Mutational analysis of a nanobody designed against molybdopterin converting factor subunit 1

The starting design was a 121-residue nanobody, modelled against the strands and C-terminal tail of molybdopterin converting factor subunit 1 from Methanomicrobia. All structures and outcomes came from computational prediction and assessment of the interface, not from measurement.

Target sequence: MKVEVRFFARCREIVGEKQRAVELEDGMTLKDFKDLLMREYPALKRLTLLISLNHAYADPEAKLKDQDEIAVFPPVSGG

Starting design: QVQLQESGGGLVQAGGSLRLSCAASGRLFSDAQMGWFRQAPGTEREFVAAIFWEDEYPYYADSVKGRFTISIDKAKNTVYLQMNSLKPEDTAVYYCAAVDYVDPDTDIDYWGQGTQVTVSS

The predicted pose of the binder on its target:
Amino acid sequence: MKVEVRFFARCREIVGEKQRAVELEDGMTLKDFKDLLMREYPALKRLTLLISLNHAYADPEAKLKDQDEIAVFPPVSGG
Amino acid sequence: QVQLQESGGGLVQAGGSLRLSCAASGRLFSDAQMGWFRQAPGTEREFVAAIFWEDEYPYYADSVKGRFTISIDKAKNTVYLQMNSLKPEDTAVYYCAAVDYVDPDTDIDYWGQGTQVTVSS
């Protein structure tokens, strides 16, 4: 399956891209994607990351689907 | 420094709509986010929605996605929250919030005063 990934803020600086299409194995979850991303870009491990799915917070166990839109950024804390 | 001024709160029946506005005085950096949090009595303040200023990319809490829409007007330095299909559980004080171009892992830099939204059944 193919997903569109956008990077913001410090994550954009670490990855060096604003967005990219990524080919993923069927059945991957959001958590699996986060783990894969941190293996590819180890510098992201220093950050608390939020990964949104189709413009929303999502359960880490949510299954990814073809043409999903993923955004990766450090979260805004409520204090 | 940035100051935030909310407006648009009020009383509305379930199923109704309200539009909140938040005008920012001062300049936000390109990586800035603006958004909305809410707090009902006896609960913790919770995230509602936010938008990246430069990219105009919104994101939402699950509980409001599909019902609420966040948007911006860069010329007016203002963020909006259109709240449709309101439910009694949406009753809360809504706070505008902003983070400047600082490490996004940090606390919110600026808060508004809050505006009450009350949804009656």

Residues were numbered sequentially along each chain, without an antibody scheme. In CDR2, binder F52, Y57 and Y59 covered a largely aromatic patch around target F8, H55 and F73, while binder P58 and Y60 made backbone hydrogen bonds to the loop bearing target H55. Binder Q33, F37, V99, I108 and W111 gathered around the target's tail, from V76 to G78.

(1) Predicted binding after Y57→W/D107→E was stronger than in the starting design, and both mutations were kept. The tryptophan lay against target R6, F8, H55 and A71, as the tyrosine had, and its larger ring may have covered them more fully. Binder E107 lost the aspartate's hydrogen bond to target S77, while binder Q33 gained one to the backbone of target P74.

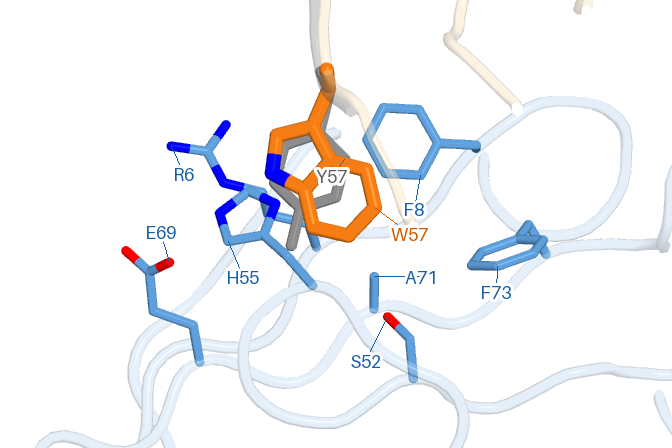
Binder Y57→W, with the old side chain in gray, the new in orange, and target residues including R6, F8, H55 and A71 in blue. The close-ups each come from a single predicted structure, whose polar contacts are dashed; the discussion ignores those that don't recur across predictions.

(2) The D55→E/A97→V mutant was classified as enhancing predicted affinity and was carried forward. Binder E55 preserved both the contact with target F8 and the salt bridge to target R12, which binder D31 now also engaged. Valine rested against target V76, which alanine had only grazed, so closer hydrophobic packing may have contributed.

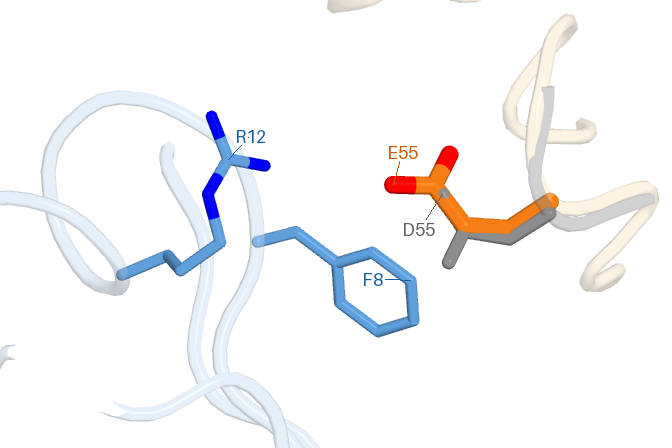
Binder D55→E beside target F8 and R12.

(3) With F52→M/E55→F, binding was predicted to be severely compromised, and the pair was discarded. The mutations removed an aromatic ring from target F8 and F73 and an acid from target R12. Either loss could have mattered, but the variant could not be placed reliably, leaving its contacts unknown.

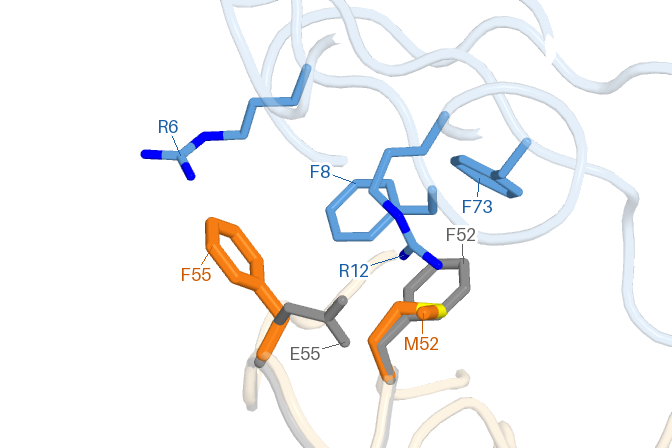
Binder F52→M/E55→F laid onto the earlier design's pose, with target R6, F8, R12 and F73.

(4) For E55→L/Y59→W, the computed verdict was a greatly impaired binder, and neither mutation was kept. No dependable binding arrangement emerged. Leucine could not reproduce the salt bridge to target R12, and tryptophan may have been too bulky for the tyrosine's place among target L50, H55, Y57 and F73.

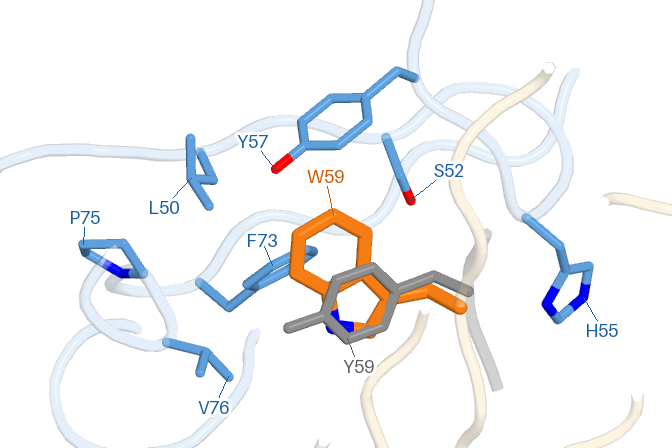
Binder Y59→W among target L50, H55, Y57 and F73.

(5) D31→Y/E107→S strongly disfavored predicted binding and was rejected. Binder Y31 touched and hydrogen-bonded to target E13, relieving a close approach of like charges, but gave up the salt bridge to target R12. Binder E107 had only brushed target S77, and serine made no lasting contact. The lost salt bridge may therefore have outweighed the gains.

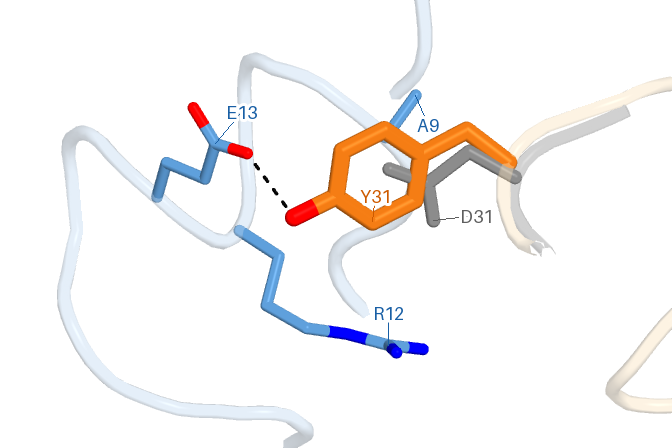
Binder D31→Y with target A9, R12 and E13.

(6) Modelled binding after W53→V/V99→A was stronger, making this the best design so far. Binder position 53 had no persistent contact with the target in either form, and alanine at 99 still touched target V76. The contacts did not explain the gain.

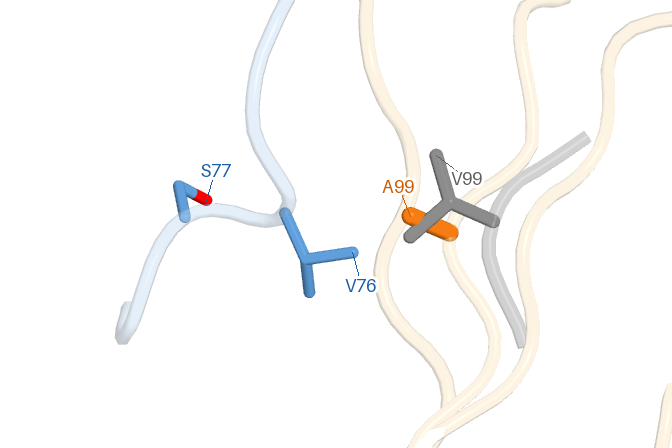
Binder V99→A beside target V76 and S77.

(7) The Q33→E/E107→D mutant was classified as sharply reducing predicted affinity and was set aside. Binder E33 stayed against target V76 but lost the hydrogen bond to the backbone of target P74, presumably because a carboxylate lacks the amide's donor group. Binder E107 by now bonded to the backbone of target S77, a link that the shorter aspartate did not maintain.

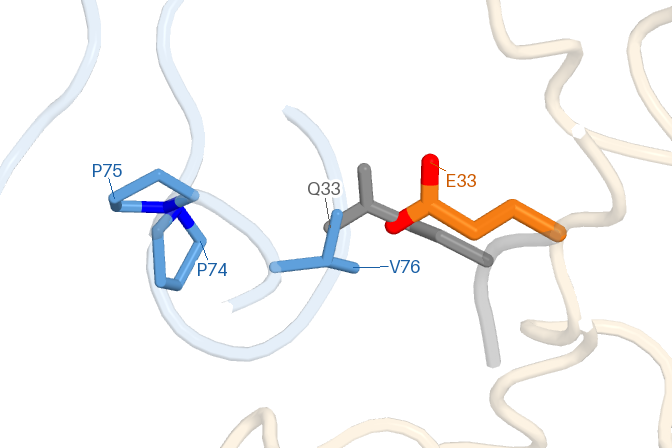
Binder Q33→E with target P74, P75 and V76.

(8) With A50→M/F52→L, binding was expected to be badly compromised, so the pair was dropped. Methionine reached target V76 more fully than alanine had, but binder V97 lost its contact there, suggesting crowding. Leucine still met target F8 and F73, although it may have fitted their rings less well than phenylalanine.

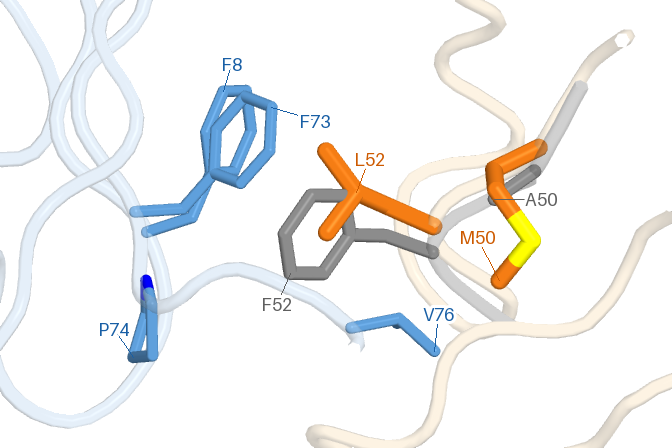
Binder A50→M/F52→L with target F8, F73 and V76.

(9) The V53→R/W57→Y variant was judged an impaired binder in the prediction and was not retained. Arginine, like valine, found no regular partner on the target. The restored tyrosine touched target E69 but lacked the contact that tryptophan now made with target F73. This agreed with a preference for the larger ring, although position 57 was never changed alone.

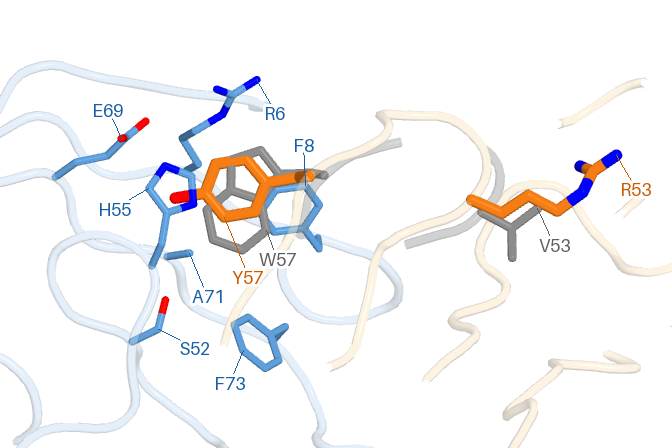
Binder V53→R/W57→Y with target R6, F8, H55, E69 and F73.

(10) Y101→F/P104→Y had a roughly neutral influence on predicted binding, and the best design so far was unchanged. Binder F101 only skimmed target P74, against which the tyrosine had rested, while binder Y104 met target R10 as the proline had. These CDR3 positions appeared to tolerate some variation, unless opposing effects cancelled.

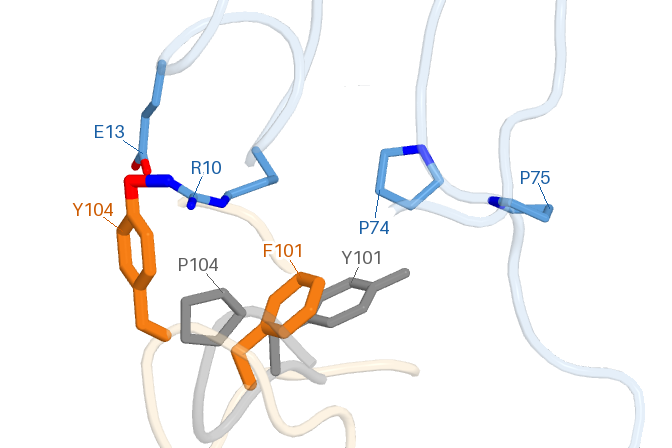
Binder Y101→F/P104→Y with target R10 and P74.

(11) Predicted binding after Y59→L/Y101→V was much weaker, and both mutations were discarded. Leucine kept contact with target H55 and Y57 but lost target L50 and F73, which binder V101 reached in a shifted pose. The salt bridge from binder D31 to target R12 and the hydrogen bond from binder Q33 to target P74 also disappeared, suggesting a cost spread across the interface.

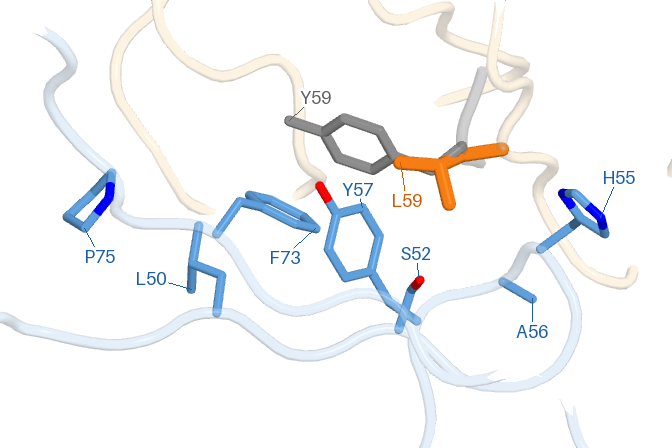
Binder Y59→L with target L50, H55, Y57 and F73.

(12) The D31→Y/E55→F mutant was classified as greatly reducing computed affinity and was rejected. Both acids that had paired with target R12 were replaced by uncharged aromatic residues. Leaving that arginine without a partner was a plausible cause, but the modelled complex was too uncertain to confirm it.

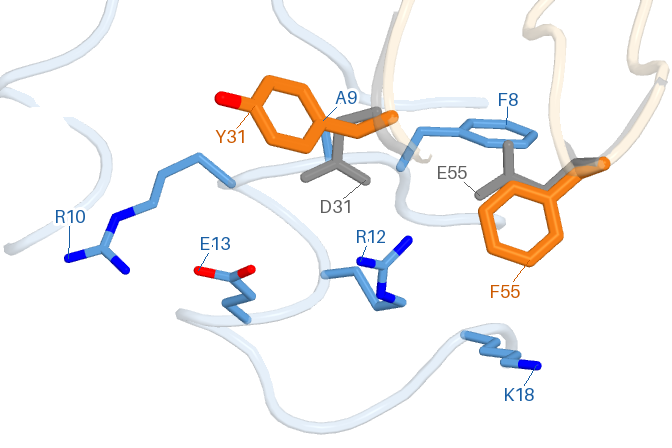
Binder D31→Y/E55→F laid onto the earlier design's pose, with target F8, A9, R12 and E13.

(13) With I108→T/D109→A, binding was predicted to improve, and both mutations were carried forward. At this stage neither residue at binder position 108 engaged the target consistently. Alanine exchanged the aspartate's hydrogen bond to target S77 for packing against target G78, while binder Y59 and E107 gained hydrogen bonds to the backbone of target V76 and G78, respectively. The small, neutral side chain may have let the tail settle closer.

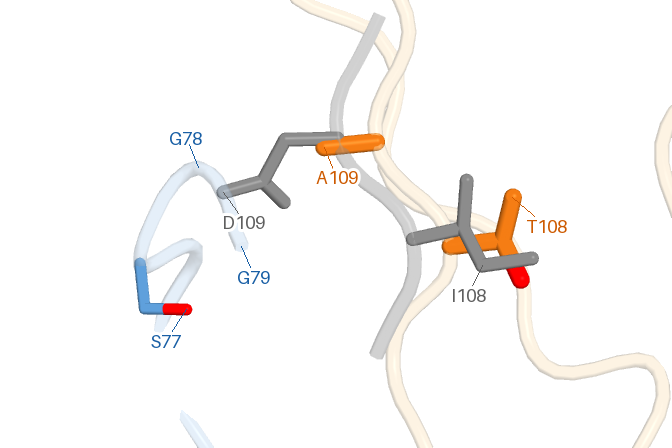
Binder I108→T/D109→A beside target S77, G78 and G79.

(14) For F52→A/E107→Y, the predicted verdict was a severely impaired binder, and the pair was dropped. Alanine still touched target F8 but no longer reached target F73. Tyrosine lay against target P74 in place of the glutamate's hydrogen bonds to target S77, G78 and G79. Both the aromatic patch and the tail thus lost interactions, and their contributions could not be separated.

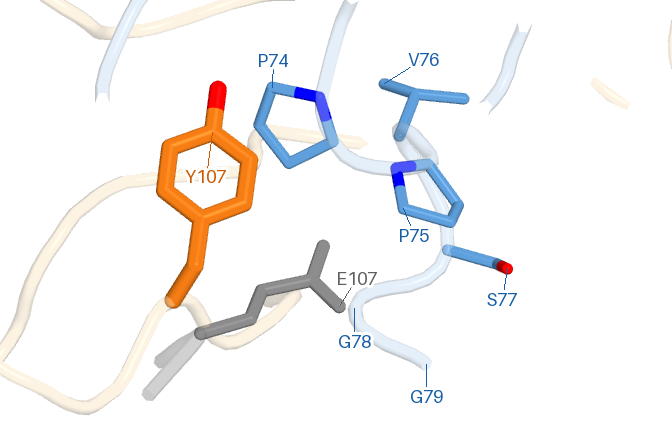
Binder E107→Y with target P74 through G79.

(15) Y59→L/E107→I strongly disfavored modelled binding and was not kept. Leucine lost the tyrosine's contacts with target L50 and Y57 and its hydrogen bond to the backbone of target V76. Isoleucine touched target P74 but had no polar side chain to offer the tail, and nonpolar contact apparently did not compensate.

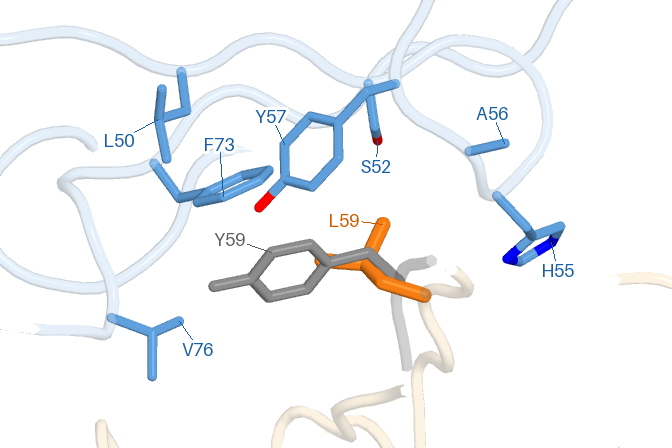
Binder Y59→L with target L50, Y57, F73 and V76.

(16) Computed binding after P58→S/Y59→L was much weaker, leaving the best design so far in place. Serine preserved the proline's backbone hydrogen bond to target H55, whereas leucine again lost target L50 and the bond to target V76. Every variant containing Y59→L had fared much worse, which implicated that mutation, although it always came with another.

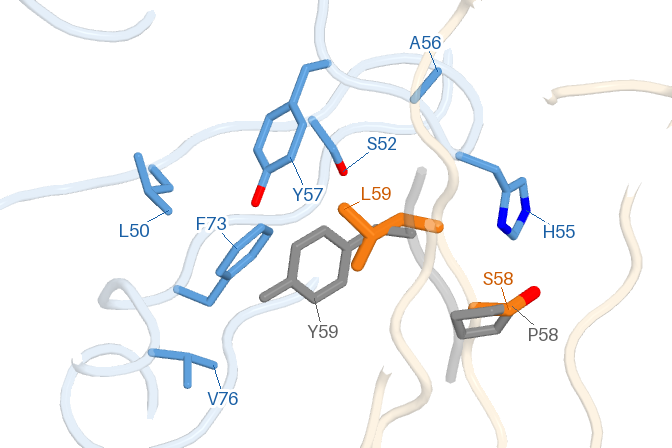
Binder P58→S/Y59→L with target L50, H55, Y57 and V76.

The best design overall came from trial 13 and carried W53→V/D55→E/Y57→W/A97→V/V99→A/D107→E/I108→T/D109→A. It was predicted to bind far better than the starting design, with a confidently modelled interface.

Final design: QVQLQESGGGLVQAGGSLRLSCAASGRLFSDAQMGWFRQAPGTEREFVAAIFVEEEWPYYADSVKGRFTISIDKAKNTVYLQMNSLKPEDTAVYYCVAADYVDPDTETAYWGQGTQVTVSS

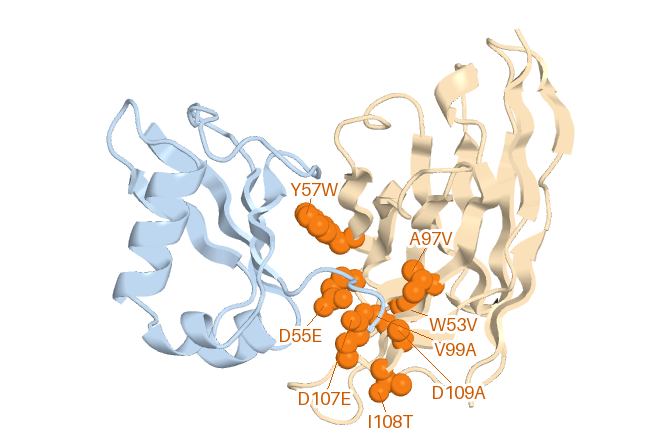
The final complex, with the target in pale blue, the binder in pale orange, and side chains that differ from the start as orange spheres.

Because mutations came in pairs, preferences at single positions remained inferences. The predictions favored aromatic residues in CDR2: binder F52 and W57 over target F8 and F73, and binder Y59 among target L50, H55, Y57 and F73, beside the backbone bonds of binder P58 and Y60. They also favored acids at binder positions 31 and 55 near target R12, although only D31 kept that salt bridge in the final model.

Along the target's tail, the predictions favored a hydrogen-bond donor at binder Q33, compact nonpolar residues at binder V97, A99 and A109, and a long acidic side chain at binder E107, supported by framework F37 and W111. They disfavored variants with aliphatic residues at binder positions 52 or 59, added bulk at 50 or 59, uncharged replacements at 31 or 55, or side chains that surrendered the hydrogen bonds of binder Q33 and E107.